Side-chain swaps in a nanobody designed against TorS

The target is the sensor protein TorS from Oceanospirillales.

Target sequence: MEPVDFSVLDEFKELMGDEGEDEVRDLVALYLEDGPVQLEAMRSSLSSGDVETLKRAAHSFKSSCGNIGAIRLQGTCSELEQKAASGELGADCQTLITQAESSFAEVKAALGSYLAS

Starting nanobody, numbered sequentially along the chain: EVQLVESGGGLVQAGDSLRLSCTASGRISGNGLMAWFRQAPGKEREFVSVIGRLSGRTDYADSVRGRFSISADSAKNTVYLQMNSLKPEDTAVYYCAVGLFYDEDGPLDEGYYHHWGQGTQVTVSS

Structure prediction before any mutation:
Amino acid sequence: MEPVDFSVLDEFKELMGDEGEDEVRDLVALYLEDGPVQLEAMRSSLSSGDVETLKRAAHSFKSSCGNIGAIRLQGTCSELEQKAASGELGADCQTLITQAESSFAEVKAALGSYLAS
Amino acid sequence: EVQLVESGGGLVQAGDSLRLSCTASGRISGNGLMAWFRQAPGKEREFVSVIGRLSGRTDYADSVRGRFSISADSAKNTVYLQMNSLKPEDTAVYYCAVGLFYDEDGPLDEGYYHHWGQGTQVTVSS
């Protein structure tokens, strides 16, 4: 599965008309600023056992991933959210956060290539 | 940074109407959300209404549905909350909020909003 389904950004670009290219650049910039914040919140909340913060961070990143088409990372965040909601803060959550960090690096690279083209 | 300024609050009597405004400075993505929350004395902040900037879709808390109406003027980067048939239980500080990303699952939860205004007081006397 590719890290980003660019049809999502292409459709957003079309919907925004004349402003589409600027709107896509703004959305990607916001996403890239938000990602590290959510990843850090996930790591720190898992470490402290803060179920609500972990759940909220996973949900927020799931949502922002959906907005830019990061489908694989979105799925990882969804699974993490479900585990946090059930109170399962074990090794599985650490594995999912590590996967999310790796996937975000891939998404960032793919978005960079997309904007340059 | 997005900055939000609310206005239009005040003291009114039960049955009156008020219109709140929230003007955003800075760039808000077309895929974002603009919302109103409120906090009554001694209570937690609660969702009131939301509008999607791209879709134009609206939603309302059950307690205000049919009495309040949210709308937007994208040319002025402003969202409005028309509050009709006001009740004493509507007394609260009303906050404007912006979510930078569309969120189907979480628009009711304040934790998913990125920027907040300072709030405007609405007081409804009986």

All structures and binding outcomes described here are computational predictions, and none comes from an assay.

Judged against the starting design, N31V confers greatly diminished predicted binding. In CDR1 of the binder, N31 rests against target F12 and forms a hydrogen bond with target N67. With valine there, the nanobody cannot be placed reliably on the target. Valine has no polar group and branches close to the backbone, and either feature may suit this site poorly. The starting design is kept.

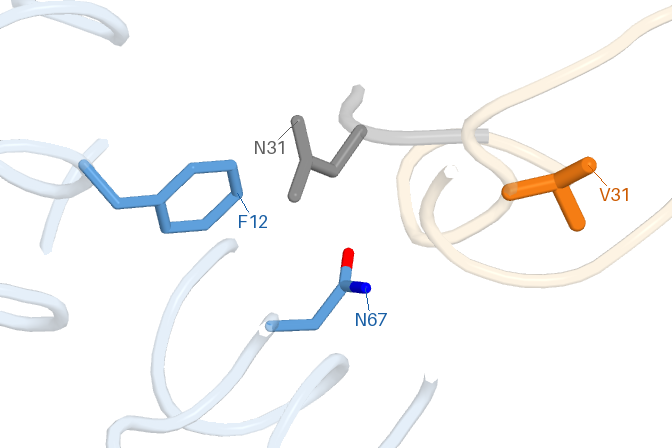
N31V near target F12 and N67, with the variant laid onto the earlier pose, the old side chain in gray, the new one in orange and target residues in blue. Here and below, any dashes link polar atoms that lie close in one sampled model; some don't hold up in repeat predictions, and the text doesn't count them.

Y102F+D105R merits a look because it impairs predicted binding. In CDR3, the backbone of Y102 hydrogen-bonds to target S63 and N67, while D105 lies against target H59. The variant has no dependable pose and is dropped. The charge reversal is chemically more drastic than the loss of a hydroxyl, but the effects of the two swaps cannot be separated.

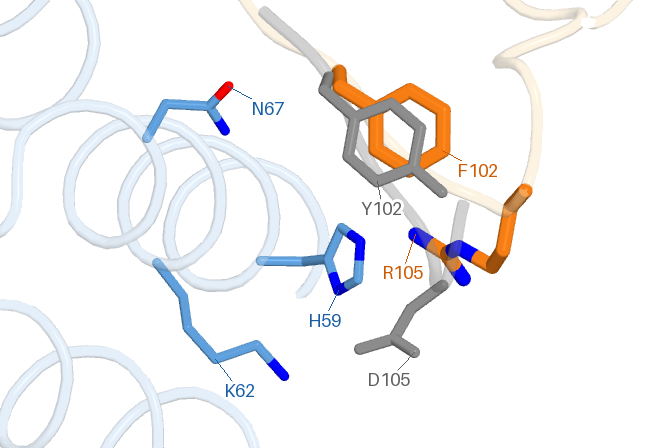
Y102F+D105R, shown with target H59, K62 and N67.

The binder with N31I is predicted to be a far weaker hit than the starting design. Its position on the target becomes uncertain, leaving no clear replacement for the asparagine's contacts with target F12 and N67. Isoleucine is larger than valine but shares its branching and lack of polarity, which suggests that extra hydrophobic bulk is no remedy.

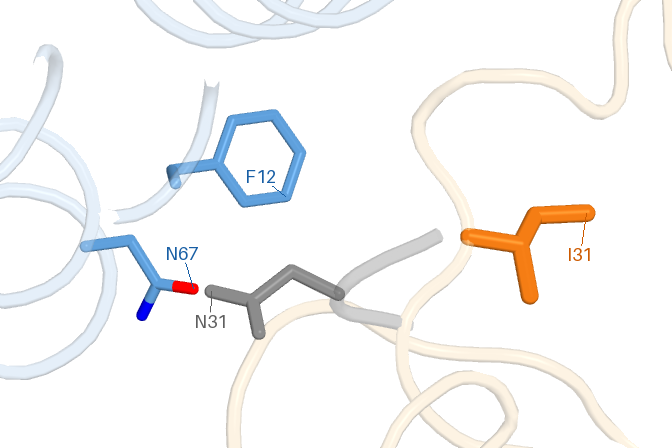
N31I superimposed on the earlier pose, beside target F12 and N67.

N31K+L100H is favorable for predicted binding and becomes the best design so far. Binder K31 keeps the contact with target F12, lies against N67 in place of the earlier hydrogen bond, and also reaches target L27. In CDR3, H100 meets target L30 just as leucine did. The long, unbranched lysine may provide nonpolar contact while keeping a polar tip, although neither swap can be credited alone.

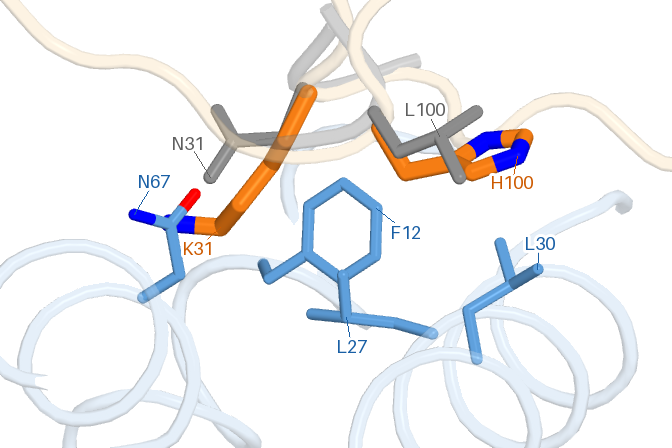
N31K+L100H among target F12, L27, L30 and N67.

L54Y can be called neutral for predicted binding. In CDR2, L54 touches target L15, and tyrosine extends this contact to target M16. The ring is chemically compatible with these nonpolar neighbors, but covering more of them brings no evident gain, so L54 stays.

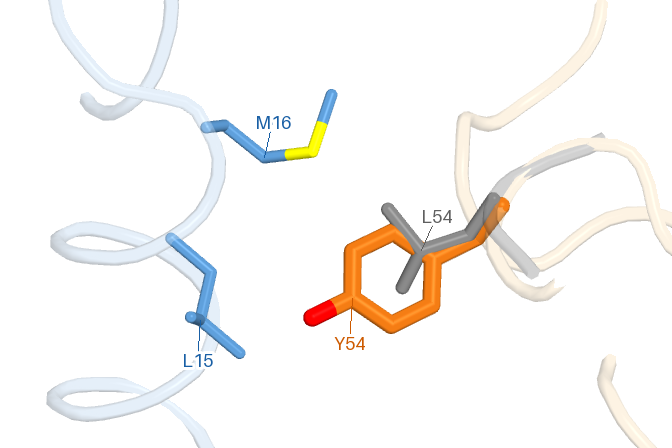
L54Y next to target L15 and M16.

Under R27L+Y112F, modelled binding is far worse than in the best design so far. Before the swaps, R27 in CDR1 leans on target D26, and Y112 in CDR3 lies against target R56, H59 and S60. Afterwards no trustworthy arrangement of the complex emerges. Both swaps remove polar groups beside polar target residues, so either could be responsible, and neither is retained.

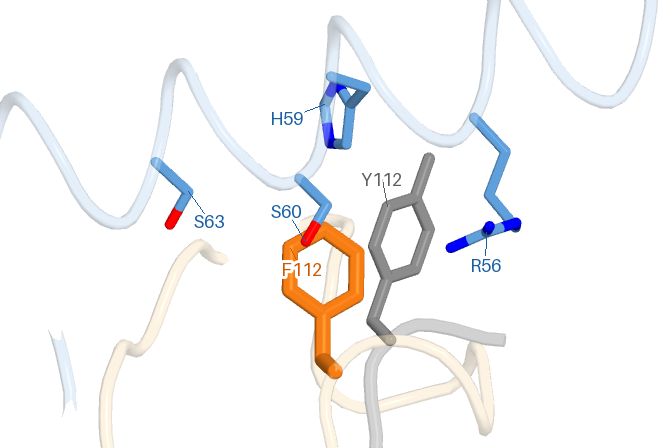
The Y112F swap, with target R56, H59, S60 and S63.

Compared with the best design so far, G111F confers essentially no change in predicted binding. G111 in CDR3 only grazes target R56, whereas phenylalanine settles against both R56 and A57. As at binder position 54, there seems to be room for a ring but little reward for it, and the glycine is kept.

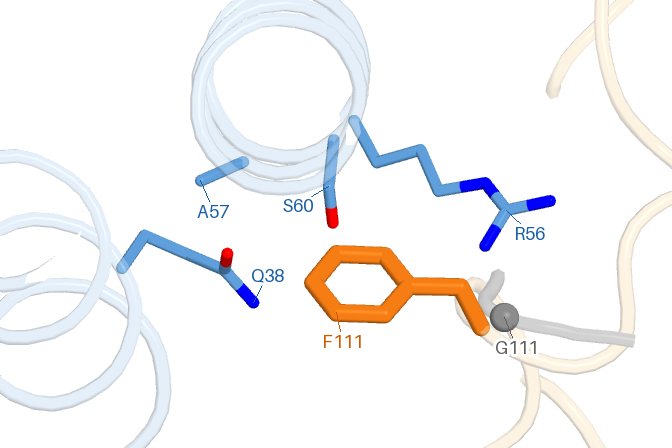
G111F in the vicinity of target Q38, R56, A57 and S60.

R27E deserves attention because it severely impairs computed binding. The binder's arginine contacts target D26, on a helix that also carries the acidic E23 and E33. Glutamate leaves the nanobody without a well-defined placement, plausibly because it brings negative charge to an already negative surface.

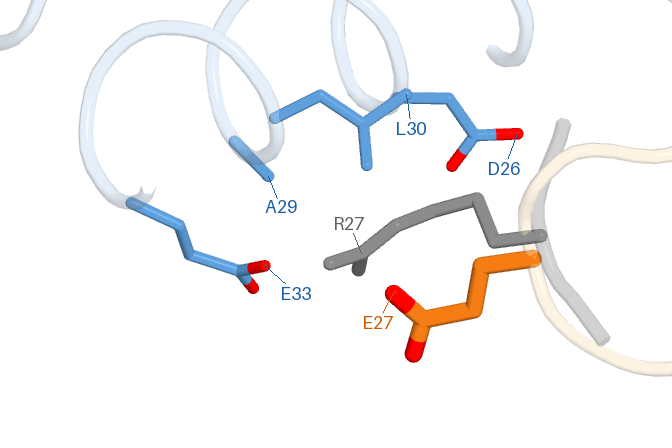
R27E overlaid on the earlier pose, with target D26, A29, L30 and E33.

With R27V, the binder is expected to be a much weaker hit than the best design so far. The arginine that meets target D26 is again removed, and again the pose is unresolved. Since valine is uncharged, repulsion cannot explain both results. The simpler inference is that the reach and positive charge of arginine are themselves useful, and R27 remains.

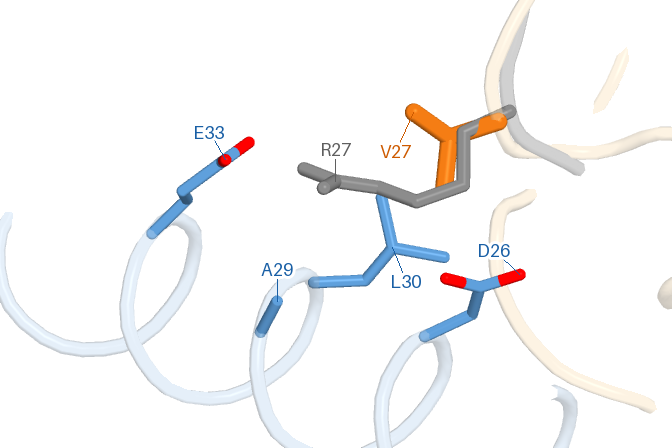
R27V placed on the earlier pose, alongside target D26, A29, L30 and E33.

G52A is favorable for modelled binding and is carried forward with N31K+L100H. Neither glycine nor alanine at this CDR2 position makes a lasting contact with the target, so the contacts do not explain the gain. Alanine restricts the backbone more than glycine does and might steady the loop, but this is conjecture.

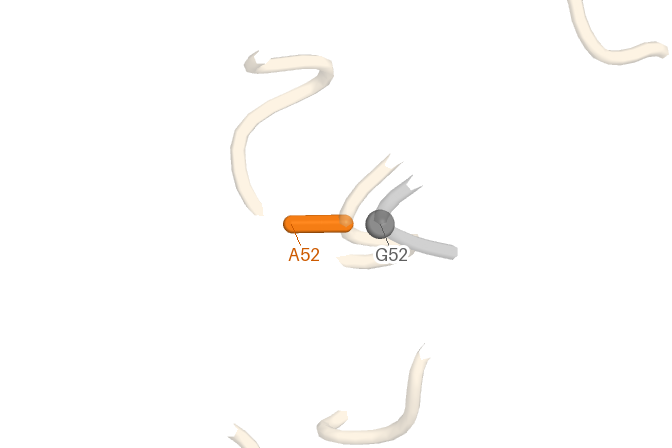
G52A, with no target residue near enough to be drawn.

F101W+D103S counts as a heavy loss for predicted binding and is set aside. In CDR3, F101 nestles among target L27, L30, Y31, D34, S64 and N67. Tryptophan keeps most of these neighbors but loses L27 and picks up S63. Binder D103 hydrogen-bonds to target H59 and presses against H59 and S63, both of which serine merely brushes.

Nearby, the backbone of binder Y102 loses its hydrogen bond to target S63, and binder Y112 parts from target R56. The larger ring may displace the loop, the shorter serine may fail to hold it, or both may contribute.

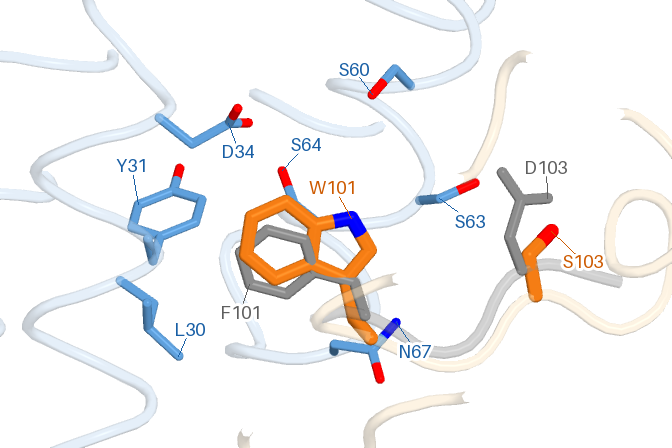
F101W+D103S amid target L30, Y31, D34, S60, S63, S64 and N67.

Under G99L, predicted binding is better, and the swap joins the best design so far. This CDR3 position has no persistent target contact before or after the change. Elsewhere, however, binder R27 gains a contact with target A29, and binder H114 forms a hydrogen bond with target D34. The leucine may therefore act indirectly, supporting a loop shape that presents other residues more effectively.

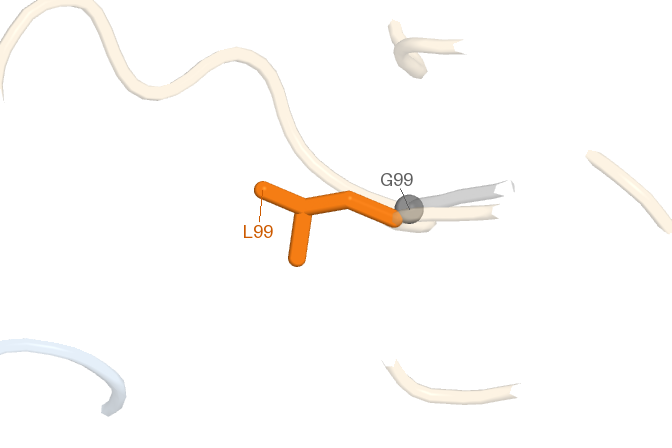
G99L, with no target residue lying close enough to appear.

Relative to this updated design, R27H+F101H confers sharply diminished predicted binding. By this stage binder R27 lies along target D26, A29 and L30 and forms salt bridges with D26 and E33, while binder F101 still occupies its site around target L27, L30 and Y31. The variant yields no reliable complex. Histidine is shorter than arginine and mostly uncharged, and it is more polar than phenylalanine, so both sites could suffer.

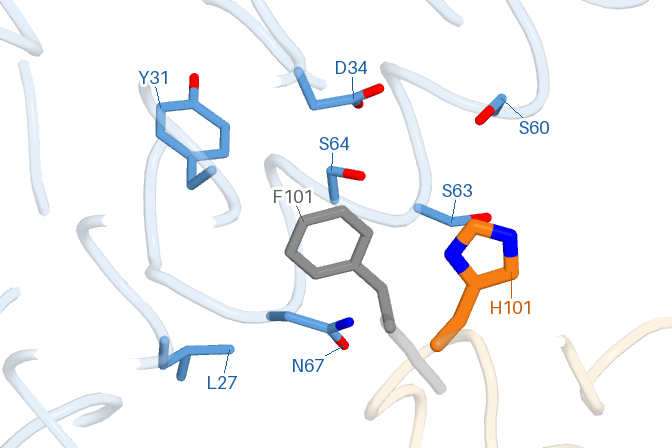
The F101H swap, with target L27, Y31, D34, S60, S63, S64 and N67.

F101S is worth examining because it greatly weakens modelled binding. Here the binder's phenylalanine is replaced on its own, and the nanobody no longer adopts a convincing pose. A small, polar serine presumably cannot fill the space that the ring occupies against target L27, L30 and Y31.

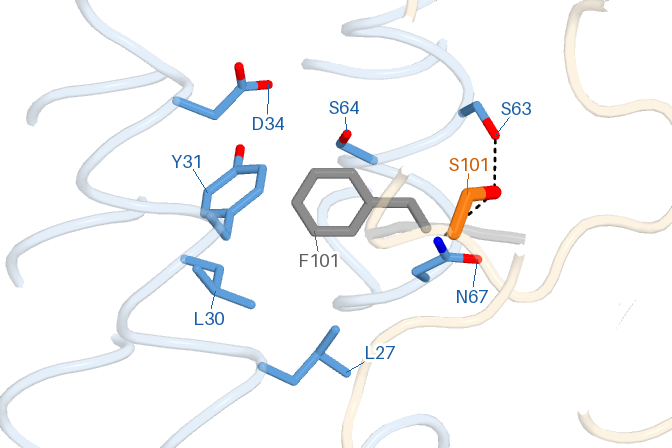
F101S surrounded by target L27, L30, Y31, D34, S63, S64 and N67.

The binder with Y102L is predicted to be a hit comparable to the best design so far. Leucine preserves the hydrogen bonds to target S63 and N67, which come from the binder's backbone and apparently do not require an aromatic side chain. With no clear gain, Y102 is retained.

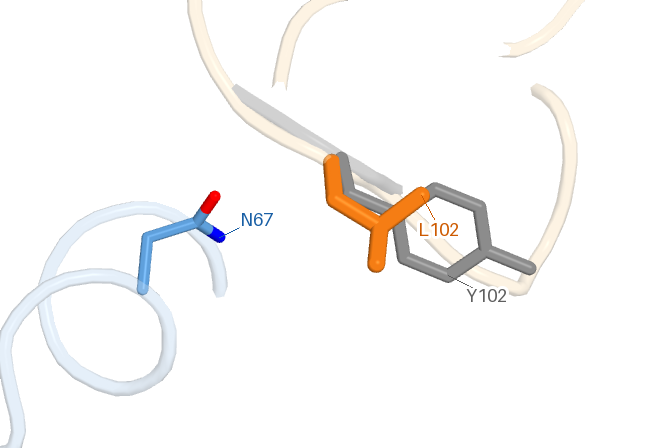
Y102L beside target N67.

F101R is strongly unfavorable for predicted binding. The ring's broad contact with the target gives way to an uncertain pose, even though target D34 is a potential partner for arginine. A likely reason is that a flexible, charged side chain is a poor match for the nonpolar surfaces of target L27, L30 and Y31.

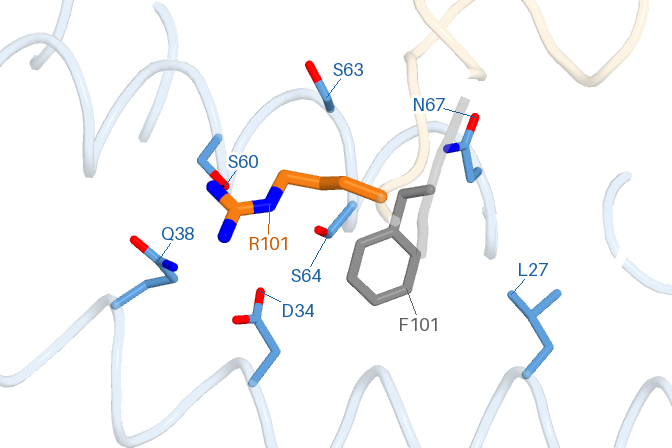
F101R, shown with target L27, D34, Q38, S60, S63, S64 and N67.

Y102Q can be called a major loss for computed binding. The variant cannot be positioned with confidence, so the backbone hydrogen bonds to target S63 and N67 are no longer assured. Those contacts alone do not explain the result, since glutamine has the same backbone groups. Given that leucine is tolerated, a largely hydrophobic side chain may be needed to hold this part of CDR3 in shape.

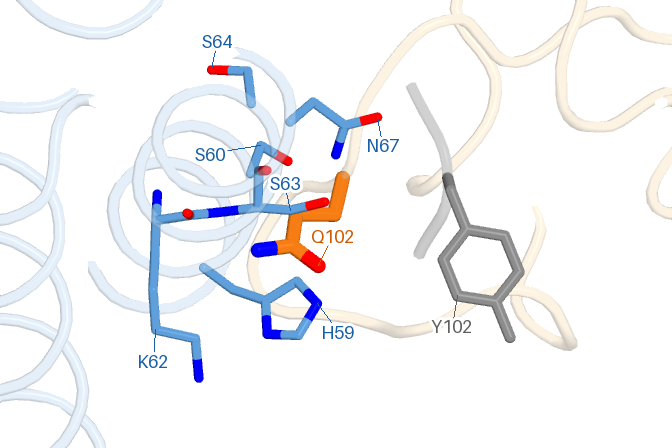
Y102Q laid onto the earlier pose, near target H59, S60, K62, S63, S64 and N67.

Under K31I, predicted binding is far worse. In the best design so far, binder K31 lies against target F12, L27 and N67 and donates a hydrogen bond to the N67 backbone. Isoleucine makes no sustained target contact. Binder R27 also loses its salt bridge with target D26 and its packing against D26 and A29, while binder S29 now touches and hydrogen-bonds to D26. As with the earlier swaps to valine and isoleucine, a branched, nonpolar residue here appears to unseat CDR1.

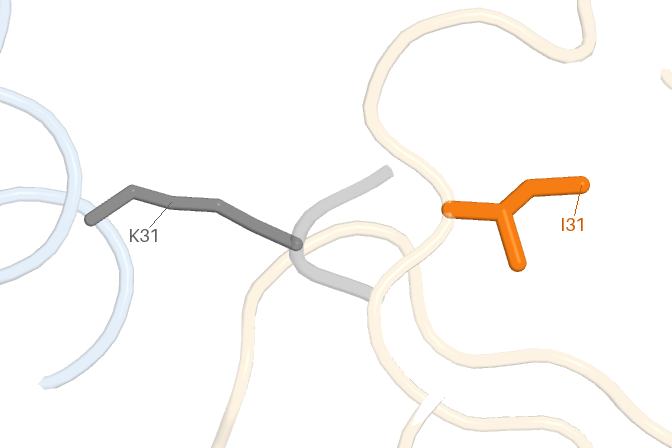
K31I, with the old binder laid onto the new pose and no target residue close enough to be drawn.

The best design overall carries N31K+G52A+G99L+L100H. It is predicted to bind far better than the starting nanobody, and its interface is modelled with confidence.

Final sequence: EVQLVESGGGLVQAGDSLRLSCTASGRISGKGLMAWFRQAPGKEREFVSVIARLSGRTDYADSVRGRFSISADSAKNTVYLQMNSLKPEDTAVYYCAVLHFYDEDGPLDEGYYHHWGQGTQVTVSS

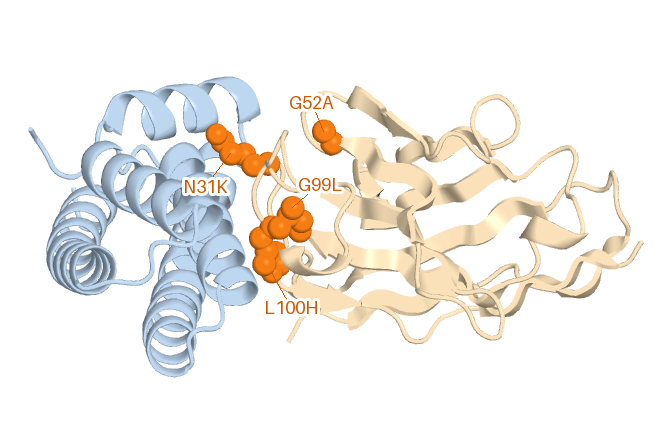
The whole final complex, with the target in pale blue, the binder in pale orange and the side chains that differ from the start as orange spheres.

The predictions favor a binder that holds this helical surface of TorS through positions 101, 27 and 31. Position 101 is best served by phenylalanine, set against target L27, L30 and Y31. Position 27 favors arginine, whose long, positive side chain pairs with target D26 and E33. Position 31 favors a side chain that can both touch target F12 and hydrogen-bond to N67, as asparagine does at the start and lysine does in the final design.

Around these anchors, the binder's backbone at position 102 bonds to target S63 and N67, with either tyrosine or leucine as the side chain. The final model also pairs binder G30 with target E23, H100 with L30, D103 and D105 with H59, D109 and Y112 with R56, and H114 with D34, although no variant isolates their contributions. Alanine at binder position 52 and leucine at 99 are preferred to glycine despite making no steady target contact, perhaps because they shape the loops.

The predictions disfavor valine or isoleucine at binder position 31, glutamate or valine at 27, serine or arginine at 101, and glutamine at 102. Aromatic rings at 54 or 111 add contact without a clear benefit. The best predicted binding comes from preserving the aromatic anchor and the polar contacts around it while adjusting the loops that carry them.